# A nanobody against a helical tryptophan site

A tryptophan on a helix, flanked by lysines and arginines, marked this site on a UPF0236 family transposase-like protein from Spiroplasma. Every structure and binding effect described here was computed, and none was measured.

The target sequence: MNFNYKWNFREQSAKIDKLVLEHIRKKWEKWDWRIKNTRDKKKYKIVDYQYRTRKIMYGLVTYKRRIYEYFDEKLQKWVRVCLVDEWLELPKYKRIGEDVEQTIGMATLFRTIFW

The starting nanobody: QVQLVESGGGLVQPGGSLRLSCAASGRGFSKYAMNWVRQPPGKGLEWVSGIGGDDGSEVYADSVEGRFTIIRDNDKKMVYLQMTSLKTEDTAVYYCAKDKDENWGTPDGFDSEGQGTQVTVSS

Modelled complex:
């Protein structure tokens, strides 16, 4: 027997937020796949595959993405980079002790949601 | 080993449409990602589109997004590329390709490719 409870606005808003978060996750992972196939493969070599969690205005997004390395001629060493994070202009990391809410910019969300 | 056979190429005018087909053989078709790549005259291979195995995600190169649609039929072991609004720049040999494992630490590239199908867009 199903209890037919009336949904309320807060419950529906939470469901909508989850759908937005899932859409954003899928778009970011889709961009990662696109970059894997269109990047300069002579320069950027795949070296790792990691999950990252980021806070945005709708909640937390956990997405998987590739880590690359390239040889930096000035530093004379191999440098690691996450190309999808660079493309989306996402911050590399939070500094320890700095509780900055790094709000993903509206331009990035617009590209994620509408593109 | 997976065998891939492309078909459906031809001569078409700018603005026209064409549907490419890729017949796959072998086991596990539904689990691996499939791609279309193309080789324009006198140029190297260019990735066009991909479709994921497990999640069915579709990804397109900028140059074809909005015009091309990749489709997979796991029951028939087929991948299609529906092309519309064709341009002379789309002239190429089109190959269907099985993606390599997307897991980290594996070599980049494709495991197998067919002989290709020619698409020519010309007035």
């Amino acid at each position: 027997m199903n209890f037919n409870y009336k949904w309320n606005f807060r419950e529906q808003s939470a469901k909508i937020d989850k759908l937005v978060l899932e859409h954003i996750r899928k778009k970011w992972e889709k961009w990662d796949w696109r970059i894997k196939n269109t990047r300069d493969k002579k320069k950027y070599k795949i070296v790792d595959y990691q999950y990252r969690t980021r806070k945005i205005m709708y909640g937390l997004v956990t997405y998987k993405r590739r880590i690359y390395e390239y040889f930096d001629e000035k530093l004379q060493k191999w440098v690691r980079v996450c190309l999808v994070d660079e493309w989306l202009e996402l911050p590399k990391y939070k500094r320890i002790g700095e509780d900055v809410e790094q709000t993903i910019g509206m331009a990035t969300l617009f590209r994620t949601i509408f593109w | 080993q997976v065998q891939l056979v492309e078909s459906g190429g031809g001569l078409v005018q700018p603005g026209g449409s064409l549907r490419l087909s890729c017949a796959a053989s072998g086991r596990g078709f539904s689990k691996y990602a499939m791609n279309w790549v193309r080789q324009p005259p006198g140029k190297g291979l260019e990735w066009v589109s991909g479709i994921g195995g497990d999640d069915g995600s579709e990804v397109y190169a900028d140059s074809v997004e909005g015009r091309f649609t990749i489709i997979r039929d796991n029951d028939k072991k087929m991948v299609y590329l529906q092309m519309t609004s064709l341009k002379t720049e789309d002239t190429a040999v089109y190959y269907c390709a099985k993606d390599k494992d997307e897991n980290w630490g594996t070599p980049d590239g494709f495991d197998s490719e067919g002989q290709g199908t020619q698409v020519t867009v010309s007035s």

Numbering runs sequentially along each chain rather than by an antibody scheme, and all mutations were in the binder.

In the starting design, the first incumbent, binder Ala33 and Val59 lay against target Trp33, and binder Trp47 covered target Arg34, Asn37 and Thr38. Salt bridges joined binder Asp62 and Glu65 to target Arg34, binder Asp99 to target Lys36, and binder Asp108 to target Arg39.

## The helix face around target Trp33

The variant with arginine in place of Gly50 and glutamine in place of Glu58 was a weaker predicted binder than the incumbent. Gly50 had grazed target Trp33, and Glu58 target Lys30. The variant could not be placed reliably, so crowding by the arginine is only a guess.

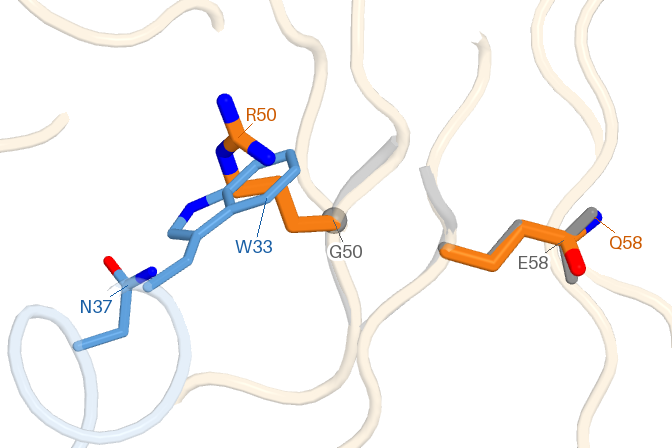
Arginine at 50 and glutamine at 58 are overlaid on the earlier pose near target Trp33 and Asn37, with old side chains gray, new ones orange and target residues blue. These views use one predicted model apiece and draw its polar contacts as dashes; the discussion ignores those that don't recur across predictions.

Per the model, binding fell with arginine in place of Ala33. The alanine's methyl group had rested on target Trp33, and no dependable pose remained. A long cation may be unwelcome beside so basic a helix.

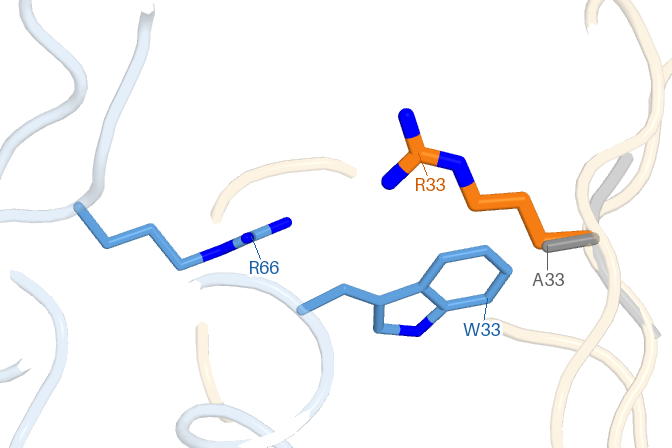
Arginine at binder position 33 is overlaid on the earlier pose beside target Trp33 and Arg66.

With asparagine in place of Ser57 and glutamate in place of Asp99, predicted engagement about matched the incumbent's. Glu99 kept the salt bridge to target Lys36, suggesting that either acid could reach it. Position 57 went from brushing target Trp33 to lying against target Lys30, while binder Asp55 came near the like charge of target Glu29. Neither mutation was kept.

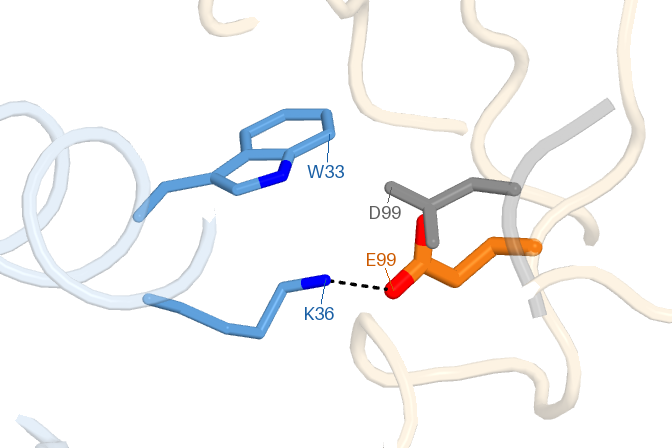
Glutamate replaces Asp99 beside target Trp33 and Lys36.

Threonine in place of Gly50, alanine in place of Glu58 and glycine in place of Asn103 weakened the predicted interaction. The original residues had touched the target lightly at most, so lost contacts hardly explain the uncertain pose. Position 50 may have lacked room, though Glu58 changed alongside it both times.

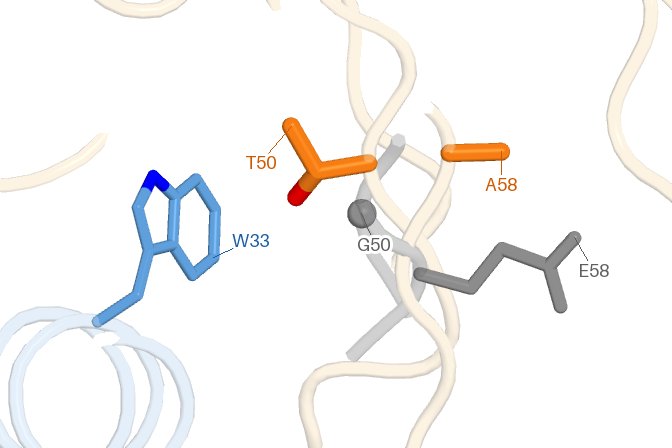
Threonine at 50 and alanine at 58 appear with target Trp33.

## The long binder loop and the basic rim

The variant with serine in place of Glu58, threonine in place of Glu102 and glutamate in place of Asp108 was predicted to bind more weakly than the incumbent. Asp108 had paired with target Arg39 while leaning on target Ile46; the other two made only glancing contact. A longer acid might fit poorly there, but no trustworthy pose emerged to show it.

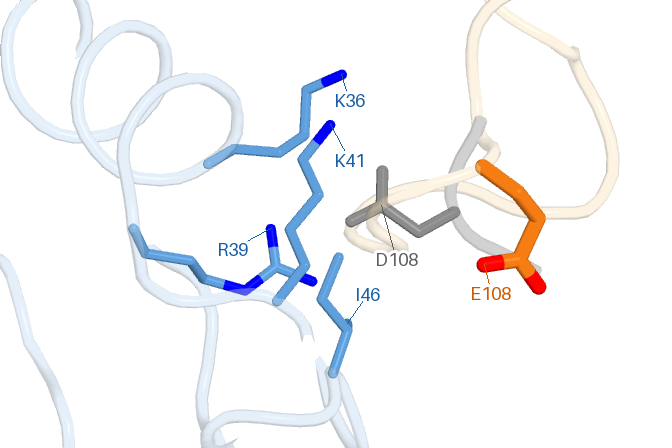
Glutamate at 108 is overlaid on the earlier pose among target Lys36, Arg39, Lys41 and Ile46.

Modelled binding dropped with alanine in place of Gly52, serine in place of Asp99 and threonine in place of Asp108. The pose was unresolved. Removing the charges that had met target Lys36 and Arg39 is a plausible cause, although the added methyl near target Trp33 cannot be excluded.

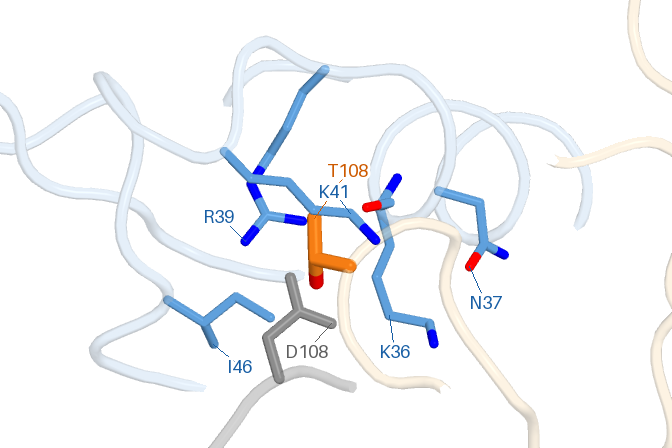
Threonine at 108 is overlaid on the earlier pose near target Lys36, Arg39, Lys41 and Ile46.

With asparagine in place of Gly52 and arginine in place of Asn103, the modelled target was engaged about as well as by the incumbent, which stayed. Asn52 settled against target Trp33, which glycine had only skimmed, but binder Trp104 lost its packing on target Tyr49. Position 103 found no steady partner before or after.

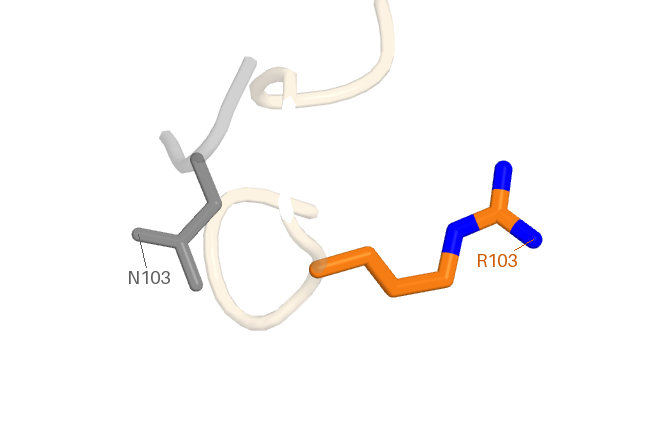
Arginine replaces Asn103, with the old binder overlaid on the new pose.

Tryptophan in place of Ile51, phenylalanine in place of Trp104 and tryptophan in place of Asp108 weakened the computed interaction. Ile51 had been marginal to target Trp33, whereas Trp104 had covered target Asp48 and Tyr49. The acid facing target Arg39 was also gone, and without a reliable pose these effects could not be separated.

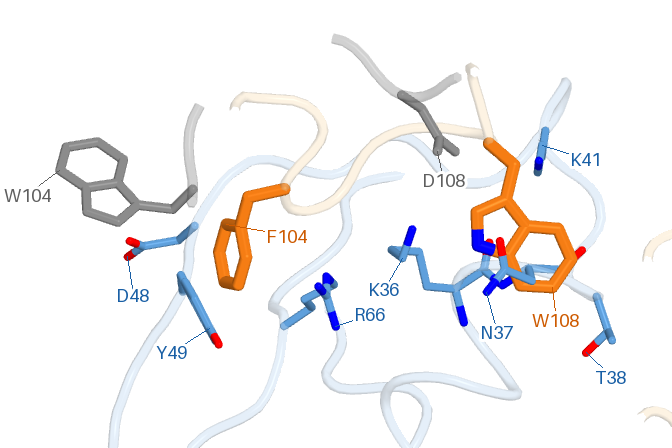
Phenylalanine at 104 and tryptophan at 108 are overlaid on the earlier pose near target Lys36, Lys41, Asp48 and Tyr49.

The variant with histidine in place of Gly52 and phenylalanine in place of Glu102 was a weaker predicted binder. The old residues had only brushed target Trp33 and Tyr49, respectively, and the new rings could not be located with confidence. The contacts leave this result unexplained.

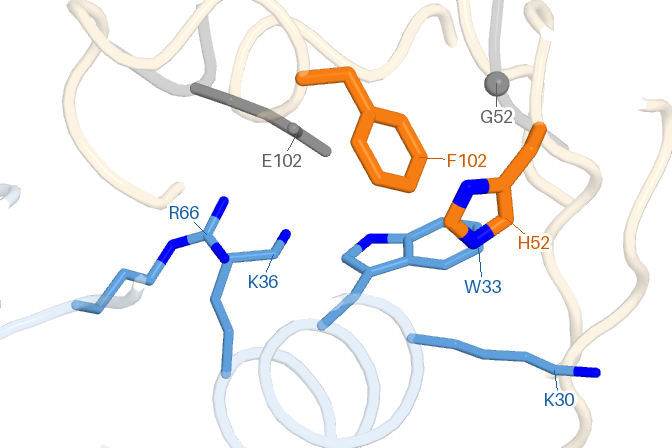
Histidine at 52 and phenylalanine at 102 appear with target Lys30, Trp33, Lys36 and Arg66.

## Around target Lys36 and Asn37

Per the model, binding rose with tyrosine in place of Phe110, and this variant became the incumbent. Phenylalanine had scarcely reached target Asn37, whereas tyrosine hydrogen-bonded to it. Since the mutation added only a hydroxyl, that bond is the likely source of the gain.

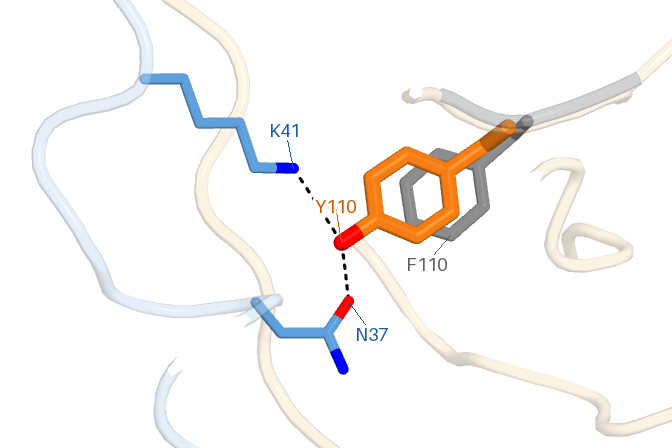
Tyrosine replaces Phe110 near target Asn37 and Lys41.

With glutamine in place of Asp108 and leucine in place of Tyr110, predicted engagement was worse than the new incumbent's. No convincing pose was found. Glutamine lacks the charge that had paired with target Arg39, and leucine's side chain cannot hydrogen-bond to target Asn37, so either loss could have mattered.

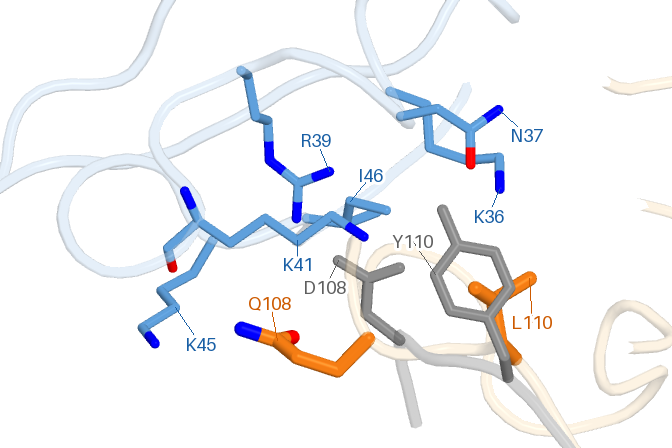
Glutamine at 108 and leucine at 110 are overlaid on the earlier pose near target Asn37, Arg39, Lys41 and Ile46.

Alanine in place of Glu58 and leucine in place of Trp104 weakened the modelled interaction. In the incumbent, Glu58 made a backbone hydrogen bond with target Lys30, and Trp104 lay along target Val47, Asp48 and Tyr49, bonding to the valine's backbone. The variant's placement was uncertain, and neither mutation could be blamed alone.

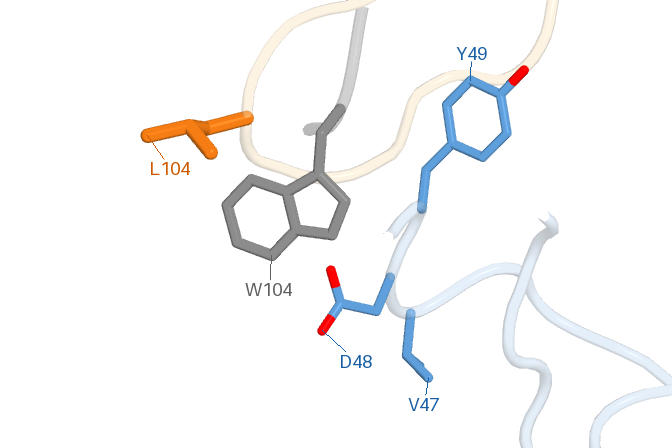
Leucine replaces Trp104 beside target Val47, Asp48 and Tyr49.

The variant with leucine in place of Asp99 was a far weaker predicted binder than the incumbent. Asp99 had hydrogen-bonded to target Trp33 and formed a salt bridge with target Lys36. Leucine is similarly branched but can do neither, and it gave no credible pose. Together with the earlier tolerance of glutamate, this pointed to a need for the carboxylate.

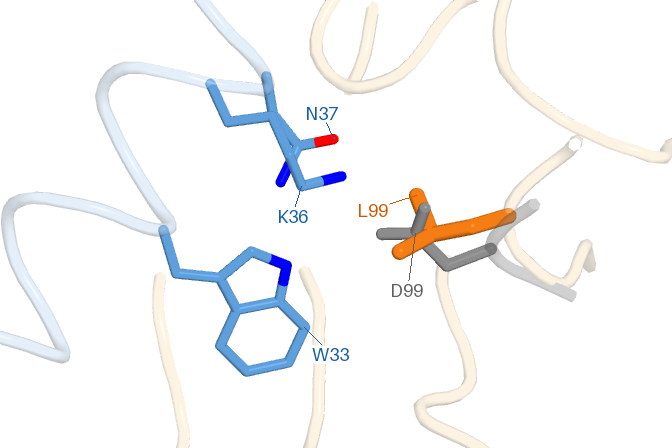
Leucine at 99 is overlaid on the earlier pose beside target Trp33, Lys36 and Asn37.

## The loop tip and the target strands

Computed binding hardly moved with glycine in place of Trp104, and the incumbent stayed. The indole's contacts along the strand shrank to a light touch on target Tyr49, but binder Thr106 now rested on target Ile46 and Asp48. The loop apparently compensated for the missing ring.

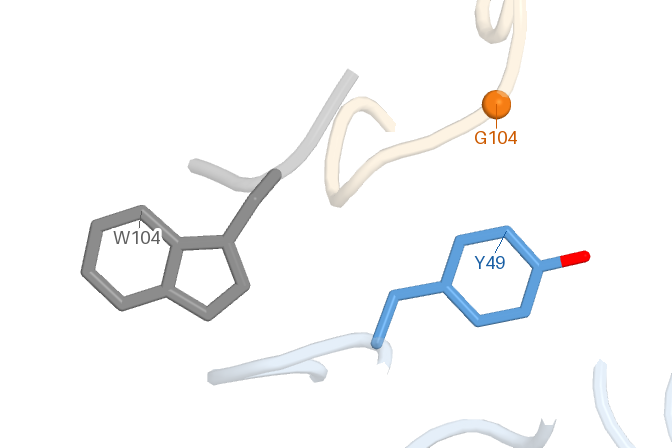
Glycine replaces Trp104 near target Tyr49, with the old binder overlaid on the new pose.

With tyrosine in place of Ala33 and asparagine in place of Trp104, predicted engagement improved, and both were carried forward. Curiously, both residues made less contact than their predecessors, Tyr33 just grazing target Trp33 and Asn104 target Tyr49. Elsewhere, binder Asp101 gained a salt bridge to target Lys36, binder Gly105 a backbone hydrogen bond to target Arg66, and binder Thr106 packing on target Ile46. A resettled loop may therefore have outweighed the loss of binder Glu58's bond to target Lys30.

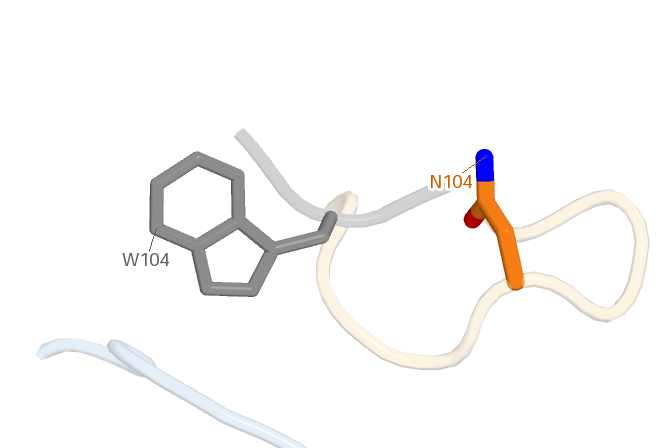
Asparagine replaces Trp104, with the old binder overlaid on the new pose.

Valine in place of Gly105 and tyrosine in place of Thr106 weakened the predicted interaction. Position 105 lost its backbone bond to target Arg66, and position 106 shifted from target Ile46 and Asp48 to target Tyr49. Binder Asp101 and Pro107 both let go of target Lys36. Binder Asp108 gained target Lys41 and binder Glu58 regained target Lys30, but the bulkier tip seemed to seat the loop less well.

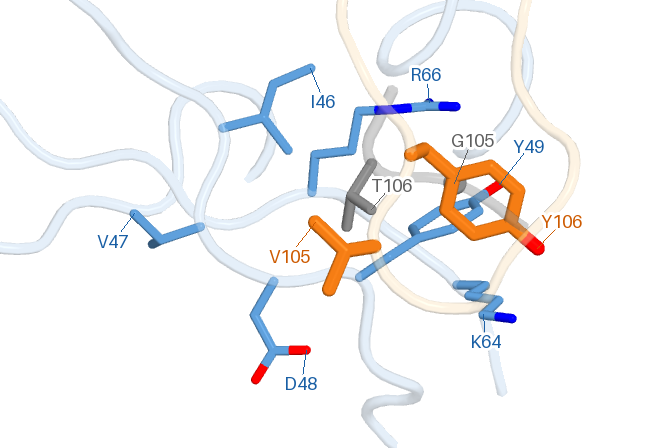
Valine at 105 and tyrosine at 106 appear with target Ile46, Asp48, Tyr49 and Arg66.

The variant with aspartate in place of both Glu58 and Thr106 was a weaker predicted binder than the incumbent. Asp58 gained a salt bridge and a backbone bond to target Lys30, but Asp106 left target Ile46 and Asp48, perhaps repelled by the latter. Binder Asp101 lost its bridges to target Lys36 and Arg66, and binder Gly105 its bond to that arginine. The loop's losses apparently exceeded the gains along the helix.

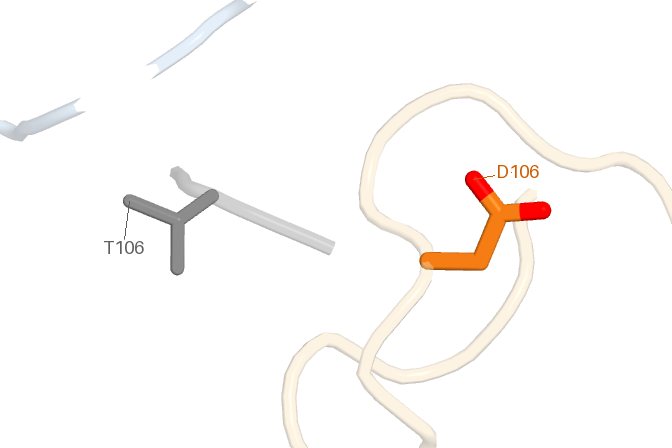
Aspartate replaces Thr106, with the old binder overlaid on the new pose.

Per the model, tyrosine in place of Gly52, tryptophan in place of Asn104 and lysine in place of Pro107 moved binding far above the incumbent's, and all were kept. Tyr52 packed against target Trp33, which glycine had only skimmed, and hydrogen-bonded to target Asn37. Trp104 took a different seat from its earlier one, against target Glu29, Asp32, Trp33, Lys64 and Arg65, with a backbone bond to that lysine. Lys107 preserved proline's backbone bond to target Lys36, while binder Ser57 and Asp101 closed onto target Lys30 and Trp33, respectively. Enclosing the target's tryptophan plausibly drove the gain, though no mutation was tested alone.

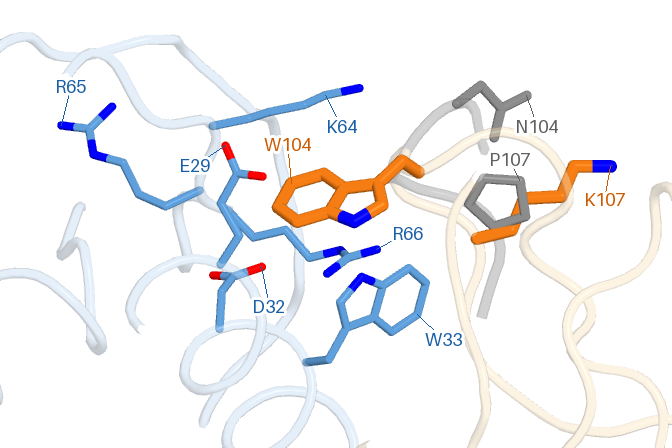
Tryptophan at 104 and lysine at 107 appear near target Glu29, Asp32, Trp33, Lys64 and Arg65, with the old binder overlaid on the new pose.

## The whole interface

That last variant was the best overall, with a confidently modelled interface and far better predicted binding than the start. It carried Tyr33, Tyr52, Lys107 and Tyr110, with position 104 back at tryptophan.

Its sequence: QVQLVESGGGLVQPGGSLRLSCAASGRGFSKYYMNWVRQPPGKGLEWVSGIYGDDGSEVYADSVEGRFTIIRDNDKKMVYLQMTSLKTEDTAVYYCAKDKDENWGTKDGYDSEGQGTQVTVSS

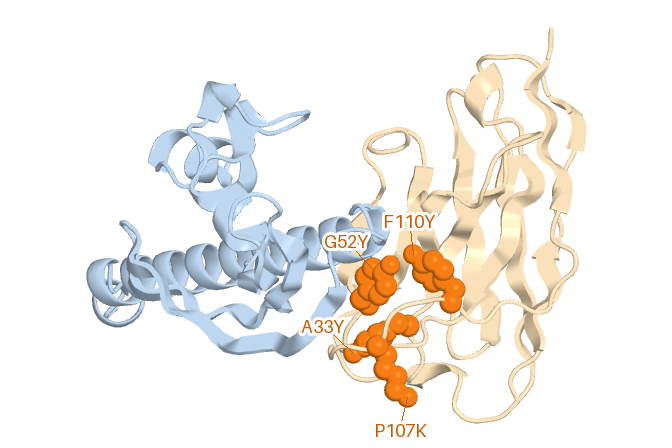
The final complex shows the target in pale blue and the binder in pale orange, with side chains that differ from the start as orange spheres.

The predictions favored a binder that surrounded target Trp33 with aromatic side chains, at positions 33, 52 and 104, and offered target Asn37 hydrogen bonds from tyrosines at 52 and 110. They also favored acids opposite the basic residues: most clearly binder position 99 against target Lys36, and probably Asp108 against target Arg39 and Lys41. Binder Trp47, Val59, Tyr60, Asp62 and Glu65 held target Arg34 in both the starting and final designs, but were never varied.

At the loop tip, the predictions preferred binder Gly105 and Thr106 against the target strands. The clearest things to avoid were a hydrophobic replacement for the binder's acid at 99 and arginine at its position 33. Replacing binder Gly50, Glu58 or Asp108, adding bulk at 105 and 106, or putting an acid at 106 was also disfavored, though only ever tested alongside other mutations.